The target is an HPr-rel-A system PqqD family peptide chaperone from Undibacterium: MSHIIKKNPPLSPLWSLASPAQLCIRVWEDDETAVVYDARSGDTHLIEPLGLAILSLLRDEPHNIASINLQLTSLYAPEDHVSIFDLIPTVLRDMHDVGLIVEIPA

We start from this antibody Fv, numbered sequentially along each chain: VH: EVQLVESGGGLVQPGGSLRLSCAASGFNIAITRIHWVRQAPGKGLEWVASIYLFVDNTYYADSVKGRFTISADTSKNTAYLQMNSLRAEDTAVYYCAREVYSSGTWIIAYWGQGTLVTVSS VL: DIQMTQSPSSLSASVGDRVTITCRASQSTRNGAAWYQQKPGKAPKLLIYSDDYLQSGVPSRFSGSRSGTDFTLTISSLQPEDFATYYCQQRYSGRLTFGQGTKVEIK

Predicted starting complex, target first:
């Protein structure tokens, strides 16, 4: 055996807004793209519609990736589901890397 | 099975008030845009108001600005249109509608059945 | 504000006819136009978005196009279920604008 079998698989992490009161979101006129100002760092981030949808969910409560996928099913047309759901992990990682969201224990 | 169900329409006198509700099921209103669009009897579609909850953006047609207020209660998954200082020209079927994101853009793909508001002496 | 001027306001056509409806925006915008079908007593139904993308479940006889500020809906071969009122719609600065509608009637 070249690997160790785990007794219990890890629970999927919950995602949460890093600092809801200090993130200021503005929709960029005519482009429907949002800009997030982070008062903690002074940084400004351009957020595409998929990222904005995820941030909107996380404003209400934490979600794991399965719950995010479920909530977004009716937001996107069925022909887009595969491509959008493939993007969600990347969008979460990118927002996490710039400090907009954090993982919390399930 | 996305559904939008409007309610609260009825007969009201000029200068009166009415609150319309748009109860959503099958989706979370916090992640989309909700619109009110009205249609006077025998007339075309007229946009009334929109709400984009995450960013607290609301938009109003000039004909209703200052008299109507769009709002939502995400805990009830319901949007509202508060209509004050009603006029005869506000008589219409009021639809609520929601957007879906498709192929890189937002589209207004889901509509409720409408609720009739009649403003008459 | 954008004005959407739709023409014709009505037309009569026979089953099998090619029907063309046009809509002109009062100013240029980067947003695409949408087209809706509405039958009496029913809510509008989305047909076309982003000028020429066909909504899921809409028959391929419907098509859209854009030239500058002019937008066109075409029905290549009119069917009995296509007798309805059609609306163009544009978005600008968070505001929506509908054309006044085109009623397509059976001849």
């Amino acid at each position: 055996m070249s690997h160790i079998i785990k007794k219990n698989p890890p629970l999927s992490p919950l995602w949460s807004l890093a600092s809801p009161a200090q993130l200021c979101i503005r929709v960029w006129e005519d482009d429907e793209t949002a800009v997030v100002y982070d008062a903690r760092s002074g940084d400004t981030h351009l957020i595409e519609p998929l990222g904005l949808a995820i941030l909107s969910l996380l404003r209400d409560e934490p979600h794991n990736i399965a719950s995010i996928n479920l909530q977004l099913t009716s937001l996107y047309a069925p022909e887009d589901h595969v491509s959008i759901f493939d993007l969600i992990p990347t969008v979460l990682r990118d927002m996490h890397d710039v400090g907009l969201i954090v993982e919390i224990p399930a | 099975e996305v559904q939008l169900v409007e309610s609260g329409g009825g007969l009201v006198q000029p200068g009166g008030s009415l609150r319309l509700s748009c109860a959503a099921s099958g989706f979370n209103i916090a992640i989309t845009r909700i619109h009110w669009v009205r249609q006077a009897p025998g007339k075309g579609l007229e946009w009334v108001a929109s709400i984009y909850l995450f960013v607290d953006n609301t938009y109003y047609a000039d004909s209703v600005k200052g008299r109507f207020t769009i709002s939502a209660d995400t805990s009830k998954n319901t949007a509202y249109l508060q209509m004050n200082s009603l006029r005869a020209e506000d008589t219409a079927v009021y639809y609520c509608a929601r957007e879906v994101y498709s192929s890189g853009t937002w589209i207004i793909a889901y509509w409720g059945q409408g609720t009739l508001v009649t403003v008459s002496s | 504000d954008i004005q959407m001027t739709q023409s014709p306001s009505s037309l009569s056509a026979s089953v099998g006819d090619r029907v063309t409806i046009t809509c002109r925006a009062s100013q240029s915008t980067r947003n695409g136009a949408a087209w809706y079908q509405q039958k009496p007593g029913k809510a509008p139904k989305l047909l076309i978005y982003s000028d020429d993308y066909l909504q899921s479940g809409v028959p391929s006889r419907f098509s859209g196009s854009r030239s500058g500020t002019d937008f066109t809906l075409t029905i290549s071969s009119l069917q009995p279920e296509d007798f309805a009122t059609y609306y163009c719609q544009q978005r600008y600065s968070g505001r929506l604008t509908f054309g006044q509608g085109t009623k397509v009637e059976i001849k």

Every structure here is a model, so every effect on binding is a prediction and not a measurement.

## Candidate 1: Heavy 54 and 55

We begin in CDR-H2 with heavy F54L/V55F. Heavy F54 lies against target I25, L52, L55, S56 and R59, while heavy V55 touches target I25 and V27.

Predicted affinity is about the same, so the starting design remains the parent. The leucine meets target A53 and S56 and keeps a backbone hydrogen bond to R59. The new phenylalanine covers target V27, L52 and S56, so moving the ring next door may offset its loss.

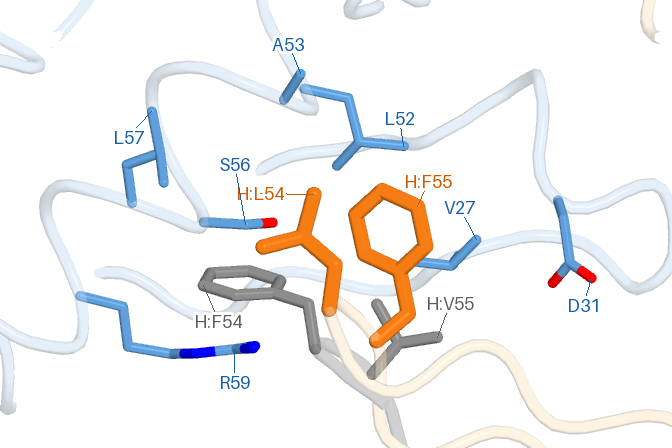
Heavy F54L/V55F near target V27, L52 and S56, with the old binder laid onto the new pose, old side chains gray, new ones orange and target residues blue. In every panel, a dashed line is a polar contact in that particular model; the description keeps to bonds found in a majority of the models.

## Candidate 2: Heavy 100 and 106

Now to CDR-H3, with heavy V100D/W106Y. The valine rests on target L75, Y76 and A77, and the tryptophan on target P49 and L75.

This candidate underperforms badly in silico, and we keep the parent. It has no reliable placement on the target. Burying a carboxylate against nonpolar side chains is plausibly costly, but we cannot separate that from shrinking the tryptophan.

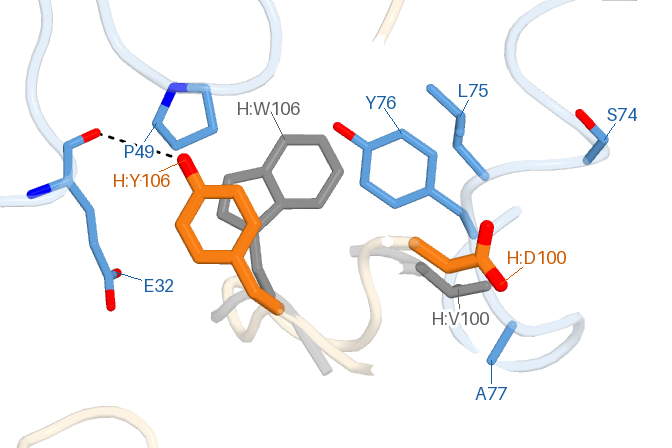
Heavy V100D/W106Y with target P49, L75, Y76 and A77.

## Candidate 3: Heavy 30, 54 and 98

Next comes heavy A30G/F54M/R98L. The alanine grazes target S56 and D60, the phenylalanine covers the patch around target I25 and L52, and the arginine hydrogen-bonds to the backbone of target S74.

Predicted affinity is far lower, and the parent stays. The modeled complex is too uncertain to read, though giving up an aromatic anchor and a hydrogen bond together is a likely cause.

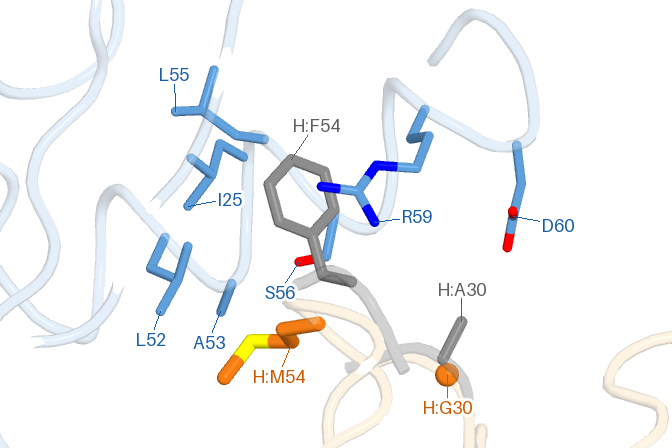
Heavy A30G/F54M with target I25, L52, S56 and D60.

## Candidate 4: Heavy 103 and light 91

Here we pair heavy S103N with light R91G. The serine's backbone hydrogen-bonds to target D80, while the arginine has no consistent partner on the target.

The pair is inferior by the score and is dropped. No dependable binding geometry emerges, so contacts cannot tell us why.

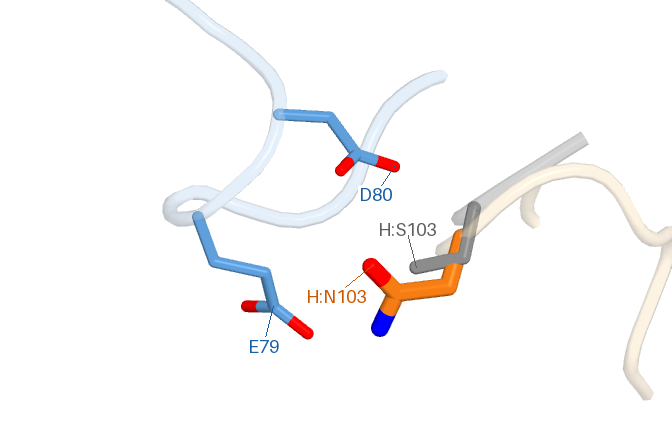
Heavy S103N beside target E79 and D80.

## Candidate 5: Heavy 30 and 100

Consider heavy A30S/V100R. Again, the alanine skims target S56 and D60, and the valine sits on target L75, Y76 and A77.

This is expected to be a far stronger binder, and it becomes the parent. Both new residues keep the old partners. Nearby, heavy N28 gains contact with target L57, heavy T32 meets target L75, and heavy R98 adds a hydrogen bond to target S74. Arginine's long stem may preserve the packing while its charge suits this acidic target, where aspartate would not. The serine could contribute too.

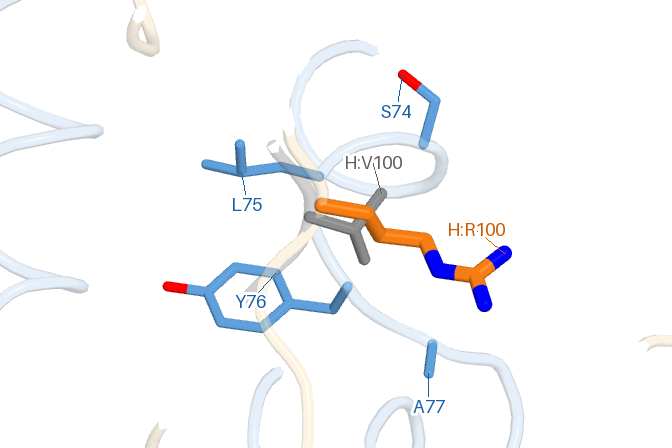
Heavy V100R against target L75, Y76 and A77.

## Candidate 6: Heavy 102 and 110

On that parent we try heavy S102D/Y110N. The serine hydrogen-bonds to target E79, and the tyrosine leans on target S74 and bonds to its backbone.

By the score it is far inferior, so neither substitution stays. The aspartate lands near target D80, where the negative charges probably repel. The asparagine makes no lasting contact, and heavy R98 loses part of its hold on target S74, so both sites may share the cost.

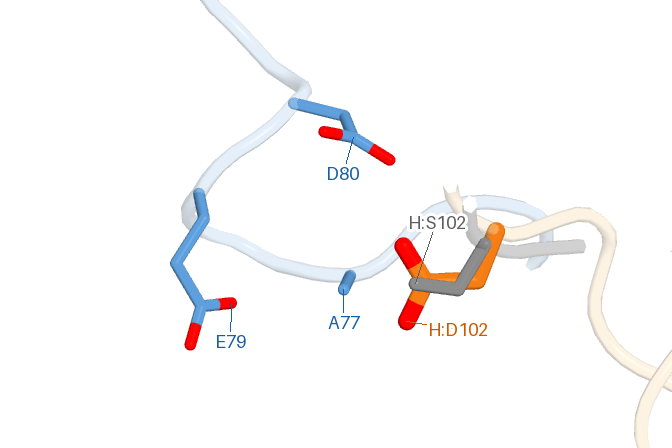
Heavy S102D near target A77, E79 and D80.

## Candidate 7: Heavy 28 and 106, light 33

Now take heavy N28P/W106L with light A33L. The asparagine touches target L57 and hydrogen-bonds to D60, the tryptophan contacts target L75, and the alanine has no stable contact.

The candidate outperforms the parent in silico, and all three substitutions carry forward. Proline settles against target L57 and Q71, heavy L106 only brushes target D30 and D31, and light L33 stays out of contact. Heavy I31 also picks up target L72, and heavy Y101 presses against target L75. Proline may stiffen CDR-H1 in a useful shape, although its effect is not isolated. The tryptophan appears dispensable here.

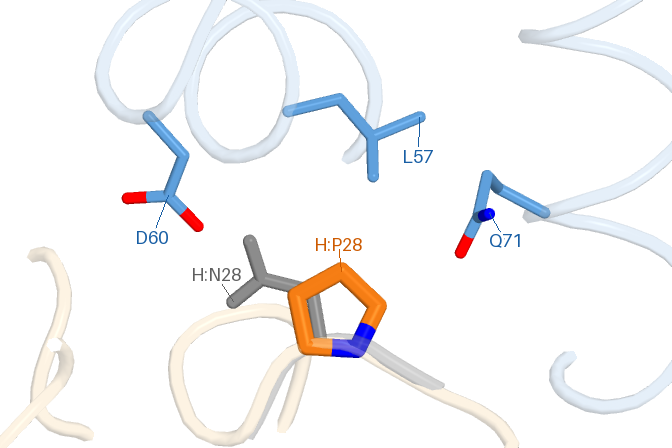
Heavy N28P with target L57, D60 and Q71.

## Candidate 8: Heavy 54 and 99

What about heavy F54E/E99I? The phenylalanine still covers target I25, L52 and L55, while heavy E99 sits near the similarly charged target D31.

We expect a much weaker binder, and the parent stands. The antibody adopts a different pose, with heavy E54 disengaged and heavy I99 against target D97 and V98. A charged side chain is probably a poor replacement for the ring on that hydrophobic patch, though either substitution could drive the move.

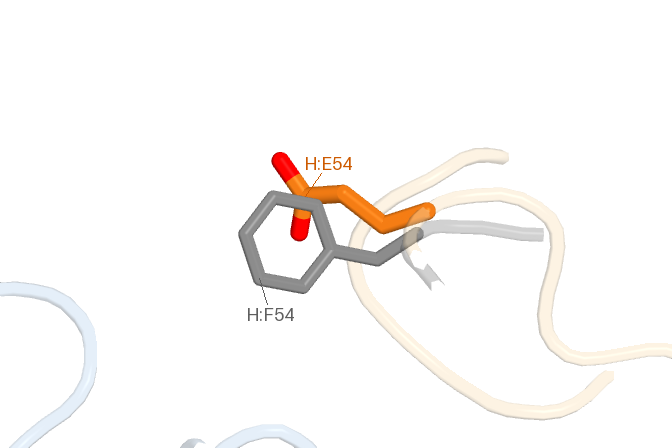
Heavy F54E, with the old binder laid onto the new pose and no target residue near enough to draw.

## Candidate 9: Heavy 27, light 30 and 53

This one combines heavy F27V with light R30S/Y53F. The arginine forms a salt bridge with target E32. Heavy F27 only skirts target Q71 and S74, as light Y53 does target E79.

Predicted affinity is lower, so we set it aside. The valine remains peripheral, neither new light residue holds the target, and heavy I31 and T32 lose contact with target L72 and L75, respectively. The missing salt bridge and a shifted CDR-H1 are both plausible causes.

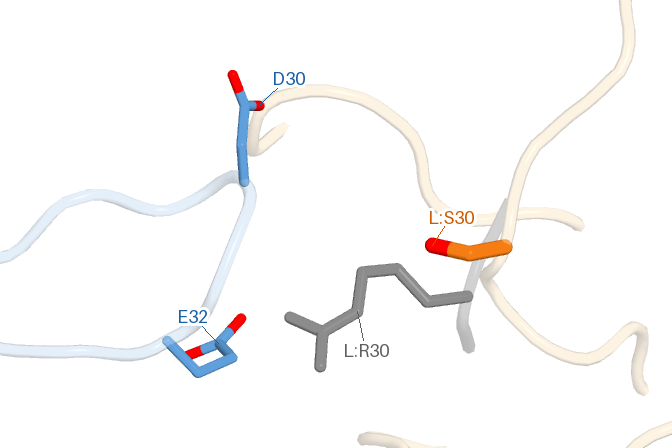
Light R30S near target D30 and E32.

## Candidate 10: Heavy 28 and 31, light 30

We turn to heavy P28I/I31V with light R30Y. The proline touches target L57 and Q71, the isoleucine spans target L57, L72 and L75, and the arginine pairs with target E32.

In silico it underperforms, leaving the parent in place. Heavy I28 keeps the proline's partners and adds target D60, but heavy V31 reaches only target L57, and the tyrosine finds no regular partner. Valine may be too short to bridge the target's leucines, and the salt bridge is again gone.

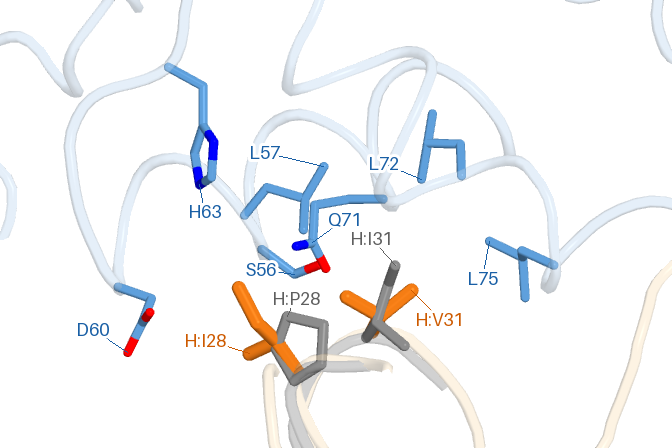
Heavy P28I/I31V among target L57, D60, Q71, L72 and L75.

## Candidate 11: Heavy 59 and 101, light 49

Next is heavy Y59I/Y101N with light Y49R. Heavy Y59 grazes target E29, and light Y49 hydrogen-bonds to target E79. Heavy Y101 lies against target P49, L75 and Y76, and pairs its backbone with those of target L75 and A77.

The score hardly moves, and we retain the parent. The isoleucine is out of contact, and the arginine scarcely reaches target E79. The asparagine, however, keeps both backbone bonds and still touches target Y76, suggesting that main-chain pairing matters more here than the ring.

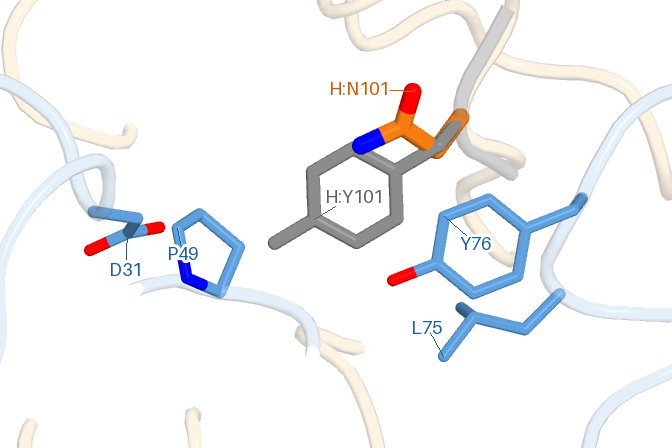
Heavy Y101N with target P49, L75 and Y76.

## Candidate 12: Heavy 53 and light 94

Now we combine heavy L53A with light G94V. The leucine makes glancing contact with target R59, and the glycine with target E29 and D31.

Predicted affinity is higher, and this becomes the parent. The alanine remains marginal, but the valine rests against target E29 and forms a backbone-to-backbone hydrogen bond with it. Light S93 and heavy Y59 also engage target E29, and heavy N57 bonds to the backbone of target V27. Replacing flexible glycine may steady CDR-L3 against this target loop, though the alanine may help as well.

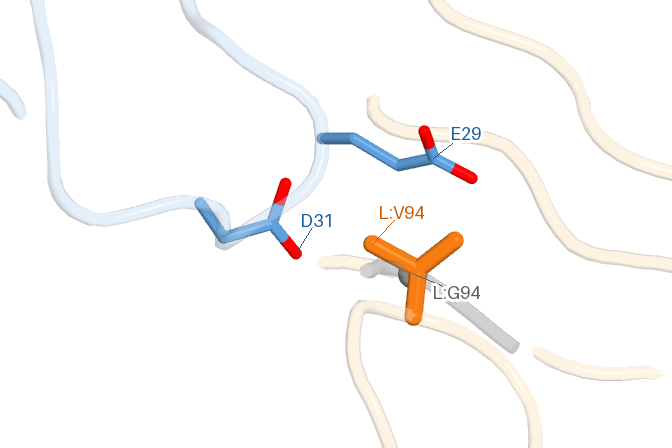
Light G94V beside target E29 and D31.

## Candidate 13: Heavy 59 and 102

From there we try heavy Y59W/S102T. The tyrosine lies against target E29, and the serine hydrogen-bonds to target E79.

This is expected to be a weaker binder and is not kept. Both new residues preserve those contacts, yet light V94 loses its packing and backbone bond with target E29. Perhaps the bulkier tryptophan crowds the light chain away from their shared partner.

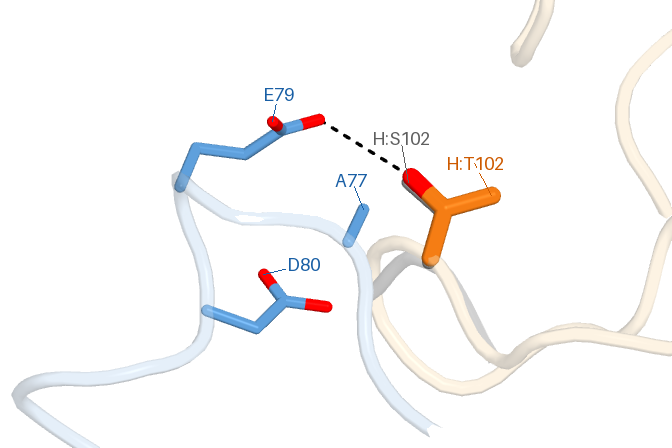
Heavy S102T with target A77, E79 and D80.

## Candidate 14: Heavy 32 and light 49

Take heavy T32D with light Y49F. The threonine lightly touches target L75, while the tyrosine rests on target E79 and hydrogen-bonds to it.

The candidate is far inferior by the score, so the parent holds. We have no trustworthy pose to inspect. Phenylalanine lacks the bonding hydroxyl, but candidate 11 gives up that bond with little net effect, which points toward the new charge beside target L75.

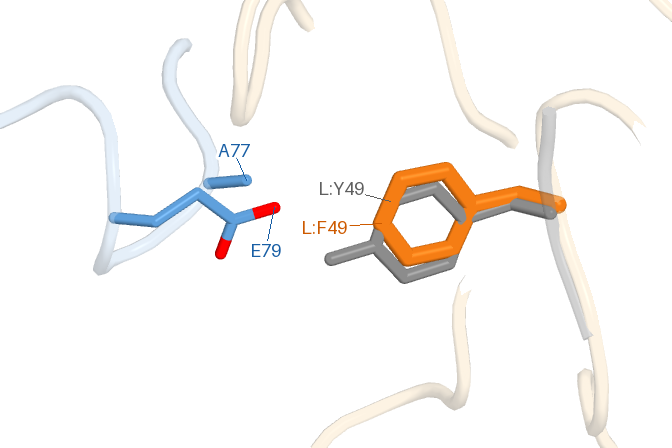
Light Y49F near target A77 and E79, with the variant laid onto the earlier design's pose.

## Candidate 15: Light 49 and 91

Here the substitutions are light Y49N/R91K. The tyrosine holds target E79, and the arginine by now forms a salt bridge with target D31.

Predicted affinity is essentially unchanged, as is our choice of parent. Neither new residue keeps a consistent contact, but light Y53 gains a hydrogen bond to target E79, which may partly compensate. The contacts do not explain why losing the salt bridge costs so little.

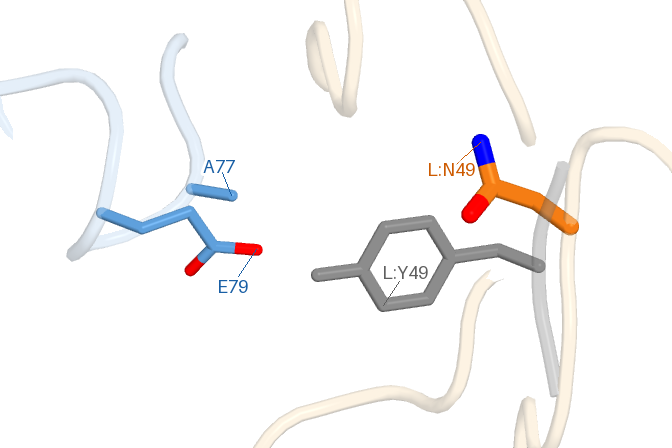
Light Y49N near target A77 and E79.

## Candidate 16: Heavy 54, 57 and 104

Now consider heavy F54L/N57G/G104N. The phenylalanine occupies its patch around target L52, the asparagine bonds to the backbone of target V27, and the glycine skims target E32.

It underperforms the parent in silico and is discarded. Leucine retains target I25, L52 and S56 but loses L55 and R59. The other new residues make no firm contact, and light V94 lets go of target E29. Unlike in candidate 1, no new phenylalanine next door makes up for the smaller leucine, which may be part of the difference.

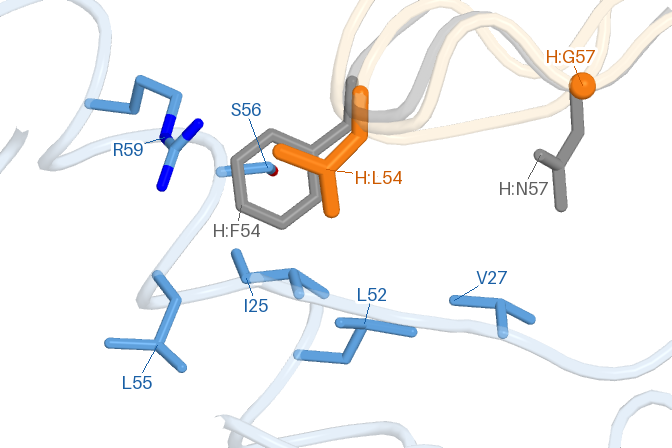
Heavy F54L/N57G with target I25, V27, L52, L55 and R59.

## Candidate 17: Heavy 32 and 98

We move to heavy T32L/R98K. The threonine sits at the edge of target L75, and the arginine lies against target S74, hydrogen-bonding to both its backbone and side chain.

The score rates this inferior, and the parent remains. Leucine makes fuller contact with target L75, but lysine only brushes that residue and leaves target S74. The added packing apparently cannot replace the hydrogen bonds of arginine's branched guanidinium group.

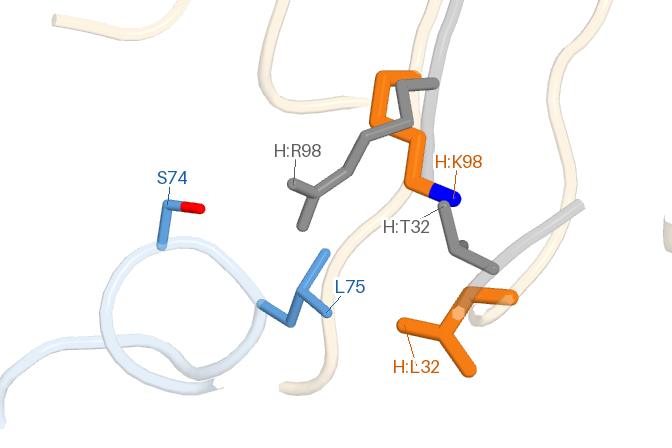
Heavy T32L/R98K beside target S74 and L75.

## Candidate 18: Heavy 31 and 52

Now look at heavy I31V/Y52D. The isoleucine bridges target L57 and L75, and the tyrosine covers target V27 and L52.

Predicted affinity is lower, so neither is adopted. Valine again reaches only target L57, and aspartate hardly meets target V27. The salt bridges from heavy R33 to target D31 and light R30 to target E32 disappear, although light R91 gains one with target E32. Thinner hydrophobic coverage at both positions is a likely explanation.

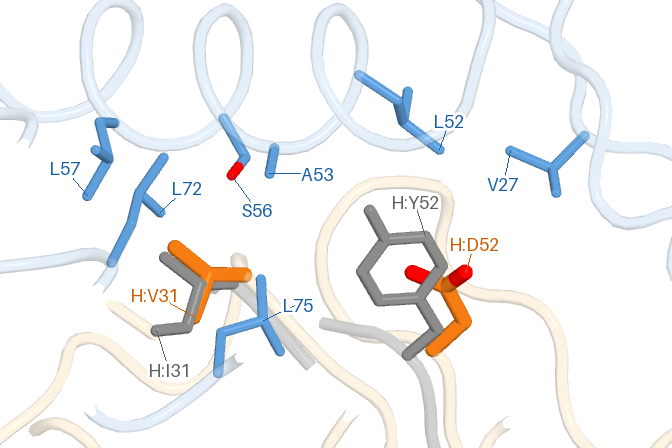
Heavy I31V/Y52D among target V27, L52, L57 and L75.

## What this target wants

The best design overall is candidate 12, carrying heavy N28P/A30S/L53A/V100R/W106L and light A33L/G94V. Its interface is modeled with confidence, and it is expected to be a far stronger binder than the starting design.

Here is its sequence: VH: EVQLVESGGGLVQPGGSLRLSCAASGFPISITRIHWVRQAPGKGLEWVASIYAFVDNTYYADSVKGRFTISADTSKNTAYLQMNSLRAEDTAVYYCARERYSSGTLIIAYWGQGTLVTVSS VL: DIQMTQSPSSLSASVGDRVTITCRASQSTRNGLAWYQQKPGKAPKLLIYSDDYLQSGVPSRFSGSRSGTDFTLTISSLQPEDFATYYCQQRYSVRLTFGQGTKVEIK

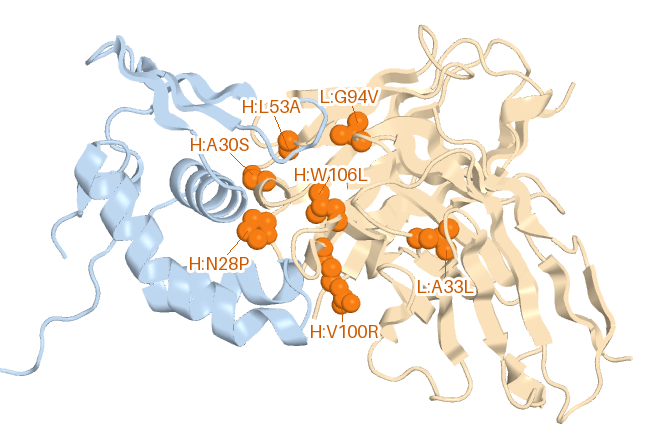
The whole final complex, with the target pale blue, the binder pale orange and side chains that differ from the start as orange spheres.

Because the substitutions come in groups, lessons about single positions are inferences. The predictions favor aromatic rings at heavy 52 and 54 over the hydrophobic patch around target I25, V27 and L52, with leucine at heavy 54 tolerated alongside phenylalanine at heavy 55. Along the target's helices, they favor proline at heavy 28, serine at heavy 30 near target D60, and isoleucine at heavy 31, long enough to span target L57 and L75.

For the target stretch from S74 to D80, they favor arginines at heavy 98 and 100, backbone pairing through heavy 101, and small serines at heavy 102 and 103. At the target's acidic loop, they favor valine at light 94 and tyrosine at heavy 59 against target E29, with arginine at light 30 facing target E32. The side chains at heavy 101 and light 49 look more negotiable.

The predictions argue against acidic residues at heavy 32, 52, 54, 100 and 102, where they would face nonpolar surface or like charges. They also discourage shortening heavy I31, replacing heavy R98 even with lysine, and disturbing the backbone bond between light V94 and target E29.